# Residue swaps in an antibody Fv against a Paenibacillaceae glutaredoxin

Target, a glutaredoxin from Paenibacillaceae: MSTIEIFKDGSPQSDDLEARVRELACPRCSILVYDVGSPECEAELQSRAAKYGIGSLPAVTLDGKAVSPEQLNKGKVSEILRNLLHK

Starting binder, an antibody Fv with heavy chain H: and light chain L:, each numbered sequentially: VH: EVQLVESGPALVKPTQTLTLTCSFSGFSLSIDNLKISWIRQPPGKALEWLALIYSFGILEYITYSSSLKTRLTISKDTSKSQVVLTMTNMDPVDTATYYCARLTRLEKLGPLTLDLWGRGTLVTVSS VL: QPVLTQPPSASGTPGQRVTISCSGSSSNFGKYEISWYQQVPGTAPKLLIYGNNKRPSGVPDRFSGSKSATSASLAISGLQSEDEADYYCAALVQSEGLGTVFGGGTKLTVL

This is the structural model for those sequences.
């Protein structure tokens, strides 16, 4: 069982990122979403960003390991997530 | 008491770059945990939001007004505990009072609001 | 970008109740949490109402706010001469990167 955490800024790009991650995630993966402006998750977003060393939004982590923005932008999110999820 | 103080030139020539600072005085606002917006108001006109910096530790989230984003840069200066706004290519229509203001939640699960404003600084761009 | 529309002016006499409206151009207006700012001429804006209808400490209870799916209102009861000011509605819009959208402002005159 793996945990995917998605750190969003409310942009269309971050919405697209969430959708791509949900398509690629295995059925048994836990997906947690943190929006930068949401009062319900602001404290948790800040705590997780500090813990994982997240310096910018949007971001994705798999079991606490950040997925690089360059990898997300190259349209290879599926290949990256498959590799991380099957390890 | 926490206060915000804007500083910068009172007079700027057309095409010059404006640099404004927002300084924190009073008790213990950490530059590493802040949400600051810049807002301007031309004389006799409405408030216009310019930019936001949301900073928490190494996390920085920055946004700009879409109409002005190519002219604006917001950053923090950790060594001086300041937030800095630059605006390039100033024009007489940019004459305004410039404010910095803090975004905070007055309640844990409540909305972000601009609860603390600086006094503002008038910037005049000569015609 | 969403637009918040206010009447440019409002007026009342001392002791009366006045309302100032704020309407949104976006279908998402119902999801916004509206704040109101008072600006006495020559001074910085001051937070008056947040979360549609809540008062920060130090704001008299004669100021109140309300909101529907398409509009918001600031009400001032027991109008006083010192209430003569500009009033701005605003929303923090997450889809605009937590940008603040201000209404055009309403100049309140106490007759």
């Amino acid at each position: 069982m793996s945990t995917i955490e998605i750190f969003k800024d409310g942009s269309p790009q971050s919405d697209d990122l969430e959708a791509r991650v949900r398509e690629l995630a295995c059925p048994r993966c836990s997906i947690l979403v943190y929006d930068v402006g949401s009062p319900e998750c602001e404290a948790e977003l800040q705590s997780r960003a500090a813990k994982y060393g997240i310096g910018s939004l949007p971001a994705v982590t798999l079991d606490g390991k950040a997925v690089s923005p360059e990898q997300l932008n190259k349209g290879k999110v599926s290949e990256i997530l498959r590799n991380l999820l099957h390890k | 008491e926490v206060q915000l103080v804007e500083s910068g030139p009172a007079l700027v020539k057309p095409t010059q770059t404006l640099t404004l600072t927002c300084s924190f005085s009073g008790f213990s606002l950490s530059i590493d945990n802040l949400k600051i917006s810049w807002i301007r108001q031309p004389p006799g006109k409405a408030l216009e939001w310019l930019a936001l910096i949301y900073s928490f530790g190494i996390l920085e989230y920055i946004t700009y007004s879409s109409s002005l984003k190519t002219r604006l840069t917001i950053s923090k200066d950790t060594s001086k505990s300041q937030v800095v706004l630059t605006m390039t290519n100033m024009d007489p229509v940019d004459t305004a009072t410039y404010y910095c203001a803090r975004l905070t939640r007055l309640e844990k699960l409540g909305p972000l609001t601009l609860d603390l404003w600086g006094r503002g600084t008038l910037v005049t761009v000569s015609s | 970008q969403p637009v918040l529309t206010q009447p440019p002016s409002a007026s009342g006499t001392p002791g009366q109740r006045v309302t100032i409206s704020c309407s949104g151009s976006s279908s998402n207006f119902g999801k916004y949490e509206i704040s109101w700012y008072q600006q006495v001429p020559g001074t910085a804006p001051k937070l008056l109402i947040y979360g549609n209808n809540k008062r920060p400490s130090g704001v008299p209870d004669r100021f109140s706010g309300s909101k529907s799916a398409t509009s918001a209102s600031l009400a001032i009861s027991g109008l006083q001469s010192e209430d003569e000011a500009d009033y701005y509605c605003a929303a923090l819009v997450q889809s605009e990167g937590l940008g603040t959208v201000f209404g055009g402002g309403t100049k309140l005159t106490v007759l």

The structures and the binding outcomes below were all computed, and no experiment stands behind them.

## H:Leu59Asn + L:Ser95Gly

Applied to the running best, here the starting design, H:Leu59Asn + L:Ser95Gly was predicted to disfavor binding strongly. H:Leu59, in CDR-H2, had packed on target Ser56 and Leu57, while L:Ser95, in CDR-L3, had only grazed target Gly10. With both swaps in place, neither residue could be positioned on the target with confidence. Asparagine's polar amide was probably a poor substitute for leucine's greasy side chain beside target Leu57. The starting design was kept.

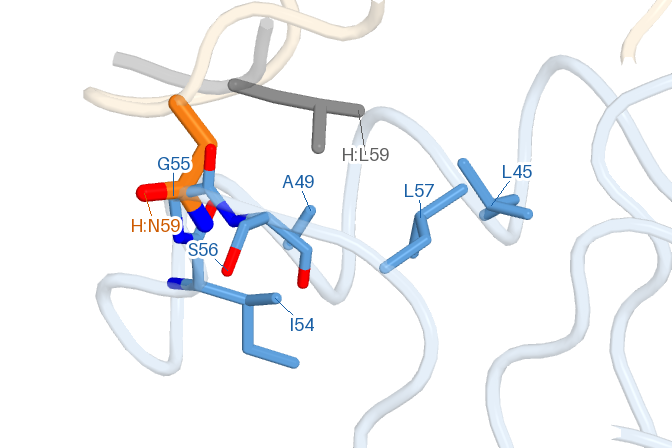
H:Leu59Asn laid onto the earlier design's pose, with the old side chain in gray, the new one in orange and target residues including Ser56 and Leu57 in blue. Throughout, dashed lines are the polar contacts of just the one model drawn; the description keeps to bonds found in a majority of the models.

## H:Lys35Gly + H:Glu60Leu + L:Gln94His

When H:Lys35Gly + H:Glu60Leu + L:Gln94His went into the binder, predicted affinity for the target fell a long way. H:Lys35, in CDR-H1, had formed a salt bridge with target Glu42. H:Glu60, in CDR-H2, had bonded to target Gly55 backbone to backbone, and L:Gln94, in CDR-L3, had packed on target Gly37. The model gave no trustworthy placement for the new residues. Glycine has no side chain to carry a charge to target Glu42, which may have contributed, but the three swaps were not separated. The starting design remained the running best.

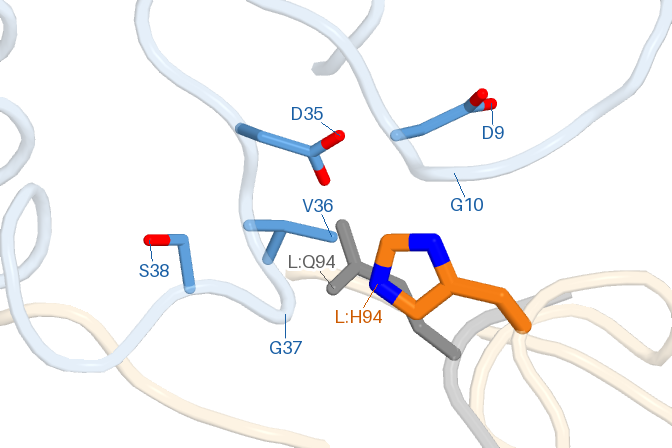
L:Gln94His near target Asp35, Val36 and Gly37.

## H:Leu109Val + L:Leu98Trp

Judged against the running best, the H:Leu109Val + L:Leu98Trp variant's predicted hold on the target was much looser. H:Leu109, in CDR-H3, had made only slight contact with target Pro39 and Glu40. L:Leu98, in CDR-L3, had packed on target Val36 and Gly37. The interface could no longer be modelled reliably. Tryptophan is far bulkier than leucine and may not have fitted where L:Leu98 had sat. Neither swap was carried forward.

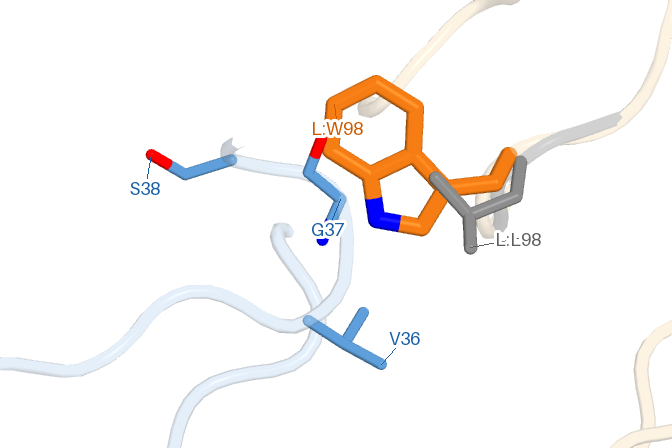
L:Leu98Trp laid onto the earlier design's pose, beside target Val36, Gly37 and Ser38.

## H:Leu59Tyr + L:Gln94Gly

Applied to the running best, H:Leu59Tyr + L:Gln94Gly was predicted to disfavor binding by a wide margin. The first swap replaced the CDR-H2 leucine that had packed on target Ser56 and Leu57; the second removed the CDR-L3 side chain that had packed on target Gly37. No dependable contacts were predicted for either new residue. Tyrosine is larger than leucine and carries a polar hydroxyl, so it may have suited the site less well, though the loss at L:94 could have mattered as much. The starting design stood.

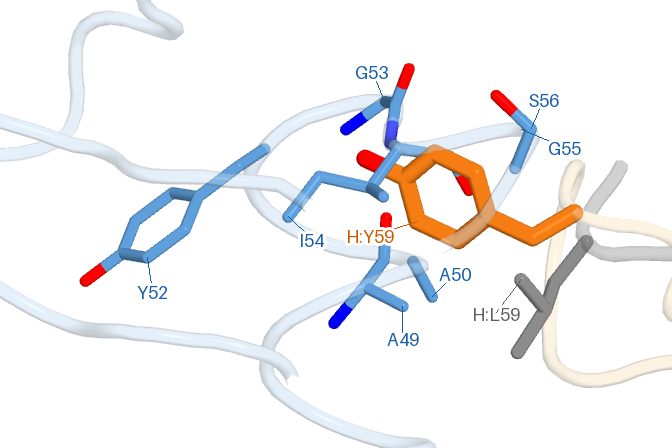
H:Leu59Tyr laid onto the earlier design's pose, near target Ile54, Gly55 and Ser56.

## H:Phe56Tyr + H:Ile58Ser + L:Ser95His

When H:Phe56Tyr + H:Ile58Ser + L:Ser95His went into the binder, predicted affinity for the target dropped sharply. In CDR-H2, H:Phe56 had packed on target Gln46 and H:Ile58 on target Gly53, Ile54 and Gly55. L:Ser95 had just brushed target Gly10. None of the three replacements settled into a confident position. Serine is small and polar, so it probably could not replace isoleucine's packing against target Ile54. The design was set aside.

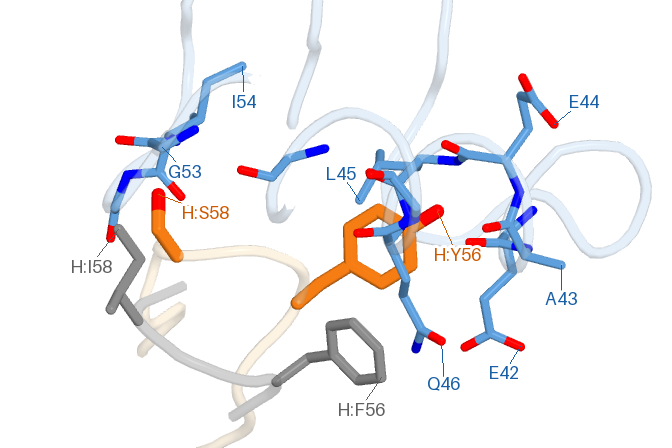
H:Phe56Tyr and H:Ile58Ser laid onto the earlier design's pose, near target Gln46, Gly53, Ile54 and Gly55.

## H:Tyr54Lys + L:Gln94Tyr + L:Leu98Ser

Judged against the running best, the H:Tyr54Lys + L:Gln94Tyr + L:Leu98Ser variant's predicted hold on the target was far looser. H:Tyr54, in CDR-H2, had packed on target Val36 and hydrogen-bonded to target Gln46. In CDR-L3, L:Gln94 had packed on target Gly37, and L:Leu98 on target Val36 and Gly37. The variant's contacts could not be assigned with confidence. Two of the swaps put a charged or polar side chain where packing on target Val36 had been, a likely but unproven cause. The starting design was retained.

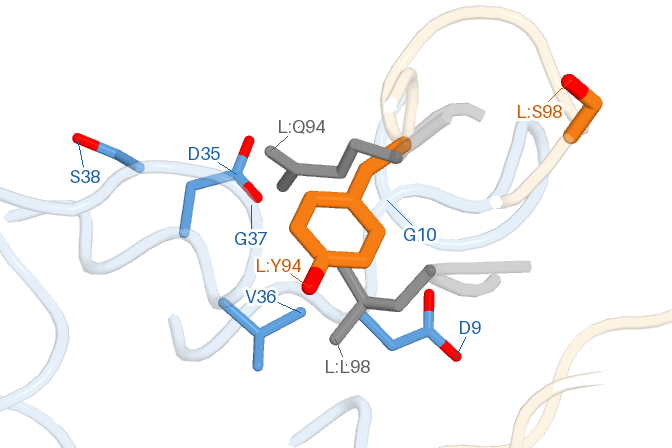
L:Gln94Tyr and L:Leu98Ser near target Asp35, Val36 and Gly37.

## H:Lys35Arg + H:Gly110Ser + L:Gln94Lys

Applied to the running best, H:Lys35Arg + H:Gly110Ser + L:Gln94Lys was predicted to favor binding. The edited positions kept their contacts: H:Arg35 preserved the salt bridge with target Glu42, H:Ser110 in CDR-H3 still only skimmed target Pro39, and L:Lys94 still packed on target Gly37. Elsewhere, H:Leu109 now packed on target Glu40. These contacts do not show which swap produced the gain. All three were carried forward, making this the new running best.

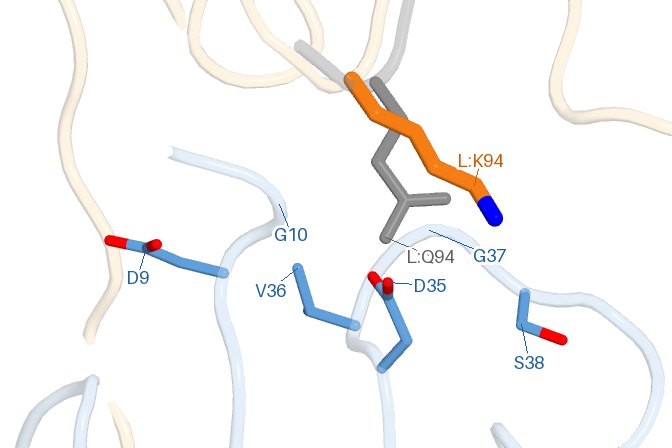
L:Gln94Lys near target Asp35, Val36 and Gly37.

## H:Phe56Met + H:Ile58Tyr + H:Leu109Thr

When H:Phe56Met + H:Ile58Tyr + H:Leu109Thr went into the binder, predicted affinity for the target fell heavily. H:Met56 reached more of the target than H:Phe56 had, packing on Val36 and Leu45 as well as Gln46. H:Tyr58, however, only grazed target Ala50 and Gly55, where H:Ile58 had packed on Gly53, Ile54 and Gly55. H:Thr109 lost most of the packing H:Leu109 had made on target Pro39 and Glu40. Nearby, H:Tyr54 lost its hydrogen bond to target Gln46 and H:Glu60 its backbone bond with target Gly55, while H:Leu59 gained packing on Gly55. Tyrosine's bulk at H:58 may have disturbed this region. The previous best was kept.

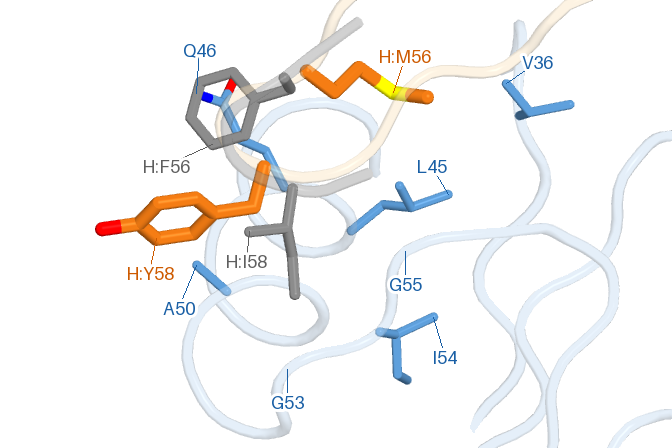
H:Ile58Tyr and H:Phe56Met near target Leu45, Gln46, Ile54 and Gly55.

## H:Tyr54Phe + H:Tyr61Glu

Judged against the running best, the H:Tyr54Phe + H:Tyr61Glu variant's predicted hold on the target was much looser. H:Tyr54 had packed on target Val36 and hydrogen-bonded to target Glu42 and Gln46. H:Tyr61, also in CDR-H2, had packed on target Asp9, Val36 and Leu57, with its side chain hydrogen-bonded to the backbone of Asp9. After the swaps, the modelled interface was too uncertain to read. Phenylalanine keeps the ring but lacks the hydroxyl, so it could not have replaced the side-chain hydrogen bonds of H:Tyr54. Both tyrosines stayed in the running best.

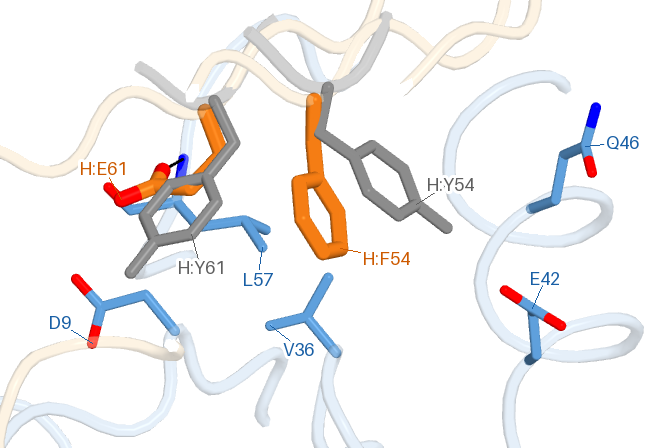
H:Tyr61Glu and H:Tyr54Phe near target Asp9, Val36, Glu42, Gln46 and Leu57.

## H:Ile58Gln + H:Arg105Leu + L:Lys94Tyr

Applied to the running best, H:Ile58Gln + H:Arg105Leu + L:Lys94Tyr was predicted to disfavor binding severely. H:Ile58 had packed on target Gly53, Ile54 and Gly55. H:Arg105, in CDR-H3, had packed on target Pro39 and formed a salt bridge with target Glu42, and L:Lys94 had packed on target Gly37. No firm placement emerged for the replacements. Leucine has no charge with which to pair with target Glu42, a plausible part of the loss. The running best was unchanged.

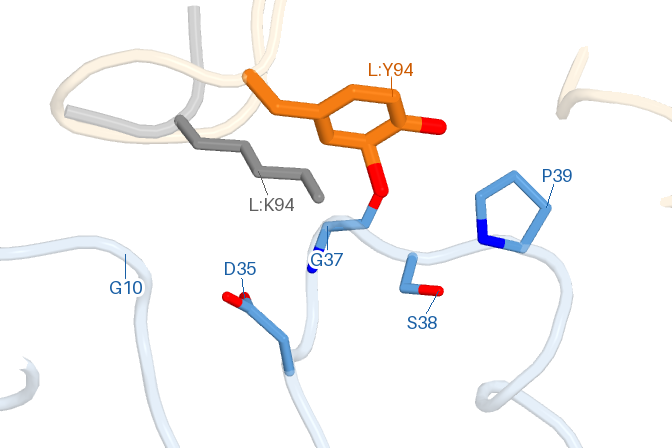
L:Lys94Tyr near target Gly10, Asp35, Gly37 and Pro39.

## H:Arg105Ile + H:Leu112Val

When H:Arg105Ile + H:Leu112Val went into the binder, predicted affinity for the target again fell far. H:Arg105 had packed on target Pro39 and held the salt bridge with target Glu42, whereas H:Leu112, also in CDR-H3, had only slight contact with Glu42. Neither new side chain was confidently placed. Isoleucine, like leucine before it, is uncharged and could not have restored the salt bridge. H:Arg105 and H:Leu112 were retained.

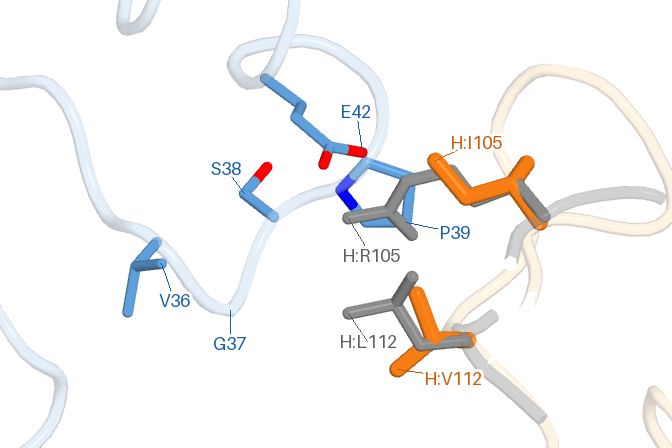
H:Arg105Ile and H:Leu112Val near target Gly37, Pro39 and Glu42.

## L:Asn28Asp + L:Thr100Trp

Judged against the running best, the L:Asn28Asp + L:Thr100Trp variant's predicted hold on the target was firmer. Neither position, the first in CDR-L1 and the second in CDR-L3, had a lasting contact with the target before or after. Changes appeared elsewhere: L:Lys94 packed on target Gly10, and L:Gly97 formed a backbone-to-backbone hydrogen bond with that same glycine. In exchange, H:Tyr54 lost its packing on target Val36 and H:Leu109 its packing on target Glu40. Any benefit of the swaps was therefore probably indirect, and the contacts do not say which was responsible. Both were carried into the new running best.

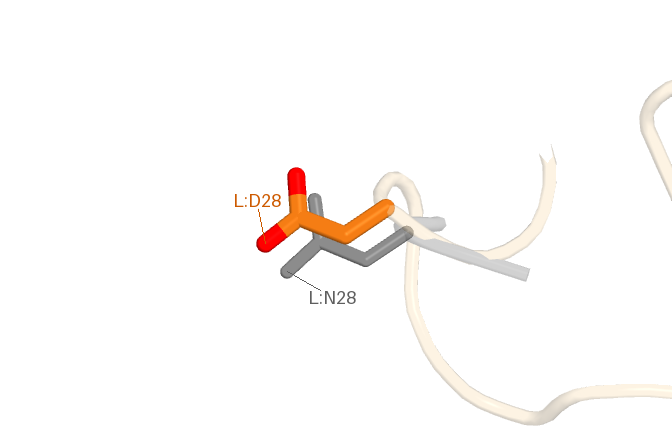
L:Asn28Asp, with no target residue close enough to be drawn.

## H:Tyr54Arg + H:Leu109Arg + H:Ser110Asp

Applied to the running best, H:Tyr54Arg + H:Leu109Arg + H:Ser110Asp was predicted to disfavor binding to a large degree. H:Tyr54 had hydrogen-bonded to target Glu42 and Gln46. H:Leu109 had lightly touched target Pro39 and Glu40, and H:Ser110 had done the same at Pro39. Confidence in the new interface was lost. Arginine could in principle pair with target Glu42, so opposite charge alone was evidently not enough; the contacts do not explain the failure further. The swaps were dropped.

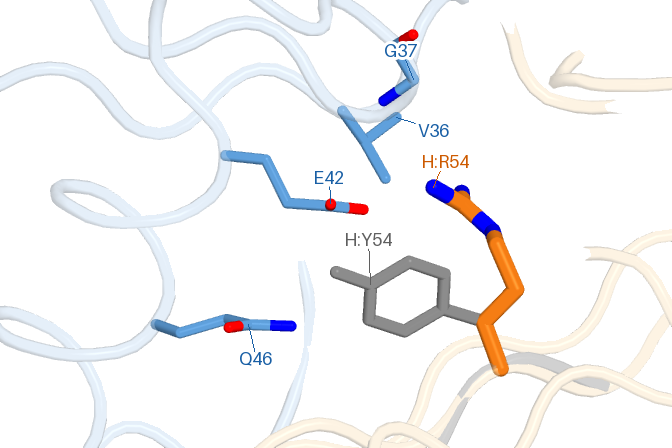
H:Tyr54Arg laid onto the earlier design's pose, near target Val36, Gly37, Glu42 and Gln46.

## H:Leu59Tyr + L:Gly97Leu

When H:Leu59Tyr + L:Gly97Leu went into the binder, predicted affinity for the target fell steeply. H:Leu59 had packed on target Ser56 and Leu57, and L:Gly97 had held the backbone hydrogen bond with target Gly10. Neither contact could be confirmed in the variant. Leucine adds a side chain where glycine has none, which may have crowded the close approach to target Gly10. H:Leu59Tyr had now failed beside two different partners, though never alone. The running best was kept.

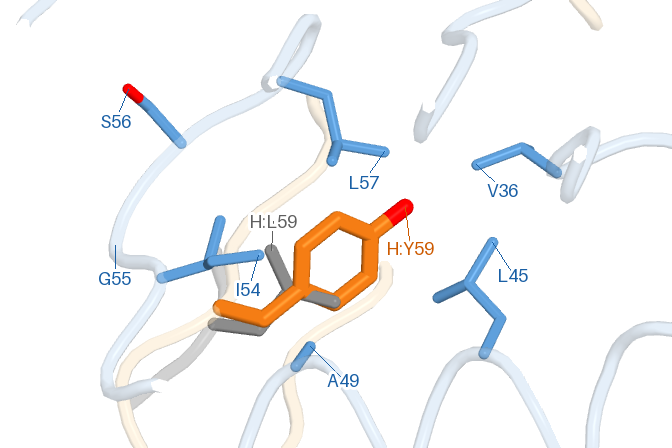
H:Leu59Tyr near target Leu45, Ala49, Ser56 and Leu57.

## H:Arg35Lys + H:Leu59Phe

Judged against the running best, the H:Arg35Lys + H:Leu59Phe variant's predicted hold on the target was very much looser. H:Lys35 kept the salt bridge with target Glu42. H:Phe59 shifted its packing from target Ser56 and Leu57 to Leu45, Ala49 and Leu57. H:Tyr54 gained packing on target Glu42 and H:Phe56 on Leu45, but H:Tyr54 lost its hydrogen bond to Gln46 and L:Gly97 its backbone bond with Gly10. Phenylalanine's larger ring may have forced the rearrangement, although the change at H:35 was not ruled out. Both swaps were rejected.

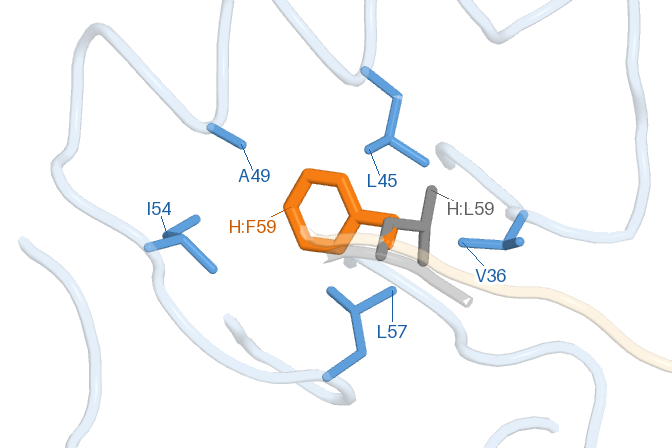
H:Leu59Phe, with the old binder laid onto the new pose, near target Leu45, Ala49 and Leu57.

## H:Phe56His + H:Tyr61Ser + L:Ser95Val

Applied to the running best, H:Phe56His + H:Tyr61Ser + L:Ser95Val was predicted to disfavor binding strongly. H:Phe56 had packed on target Gln46. H:Tyr61 had packed on target Asp9, Val36 and Leu57 and hydrogen-bonded to the backbone of Asp9, while L:Ser95 had lightly touched target Gly10, Ser11 and Pro12. None of the new residues found a position the model could support. Serine is much smaller than tyrosine and probably could not span the same contacts. The running best stood.

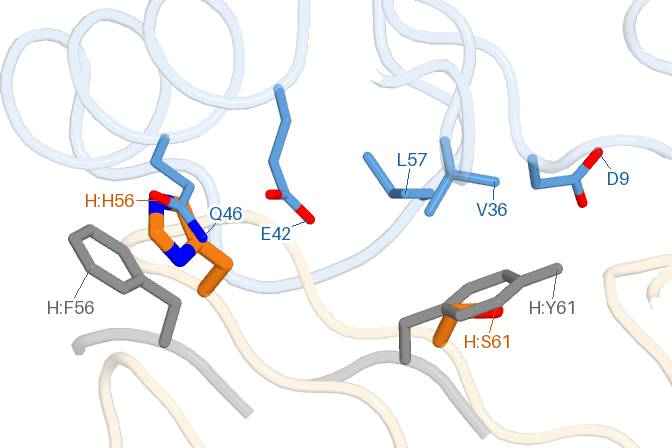
H:Tyr61Ser and H:Phe56His laid onto the earlier design's pose, near target Asp9, Val36, Gln46 and Leu57.

## Overall best design

The best design combined H:Lys35Arg, H:Gly110Ser, L:Gln94Lys, L:Asn28Asp and L:Thr100Trp. Its predicted binding was far better than that of the starting design, and its modelled interface was confident.

Final binder: VH: EVQLVESGPALVKPTQTLTLTCSFSGFSLSIDNLRISWIRQPPGKALEWLALIYSFGILEYITYSSSLKTRLTISKDTSKSQVVLTMTNMDPVDTATYYCARLTRLEKLSPLTLDLWGRGTLVTVSS VL: QPVLTQPPSASGTPGQRVTISCSGSSSDFGKYEISWYQQVPGTAPKLLIYGNNKRPSGVPDRFSGSKSATSASLAISGLQSEDEADYYCAALVKSEGLGWVFGGGTKLTVL

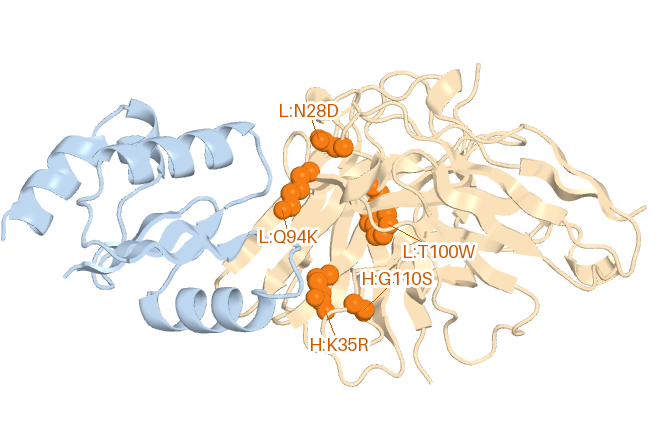
The whole final complex, with the target in pale blue, the binder in pale orange and the side chains that differ from the start as orange spheres.

## What this target wants from a binder

Every design changed at least two residues, so these lessons concern what the predictions favored, not proven single-residue effects.

Around target Glu42, they favored positive charge at H:35 and H:105. Arginine or lysine at H:35 kept the salt bridge, while designs with glycine there, or with leucine or isoleucine at H:105, did poorly. H:54 favored tyrosine, which hydrogen-bonded to target Glu42 and Gln46; designs with phenylalanine, lysine or arginine all lost ground.

The rest of CDR-H2 favored side chains of particular size and greasiness: phenylalanine at H:56, isoleucine at H:58 against target residues 53 to 55, and leucine at H:59 against Ser56 and Leu57. Both polar and bulkier replacements at H:58 and H:59 appeared only in losing designs. H:61 favored tyrosine, which spanned target Asp9, Val36 and Leu57, over glutamate or serine. The backbone bond between H:60 and target Gly55 was also worth preserving.

On the light chain, lysine suited L:94, where the final model showed packing on target Gly10 and a salt bridge with Asp35. Glycine at L:97 allowed a backbone bond with Gly10, and leucine at L:98 packed on Val36 and Gly37, where designs with tryptophan or serine failed. The predictions thus advised against removing charge opposite Glu42, resizing the CDR-H2 core or crowding the glycine-lined light-chain contact. They also left room for gains at positions that never touched the target, such as L:28 and L:100, for reasons the contacts did not reveal.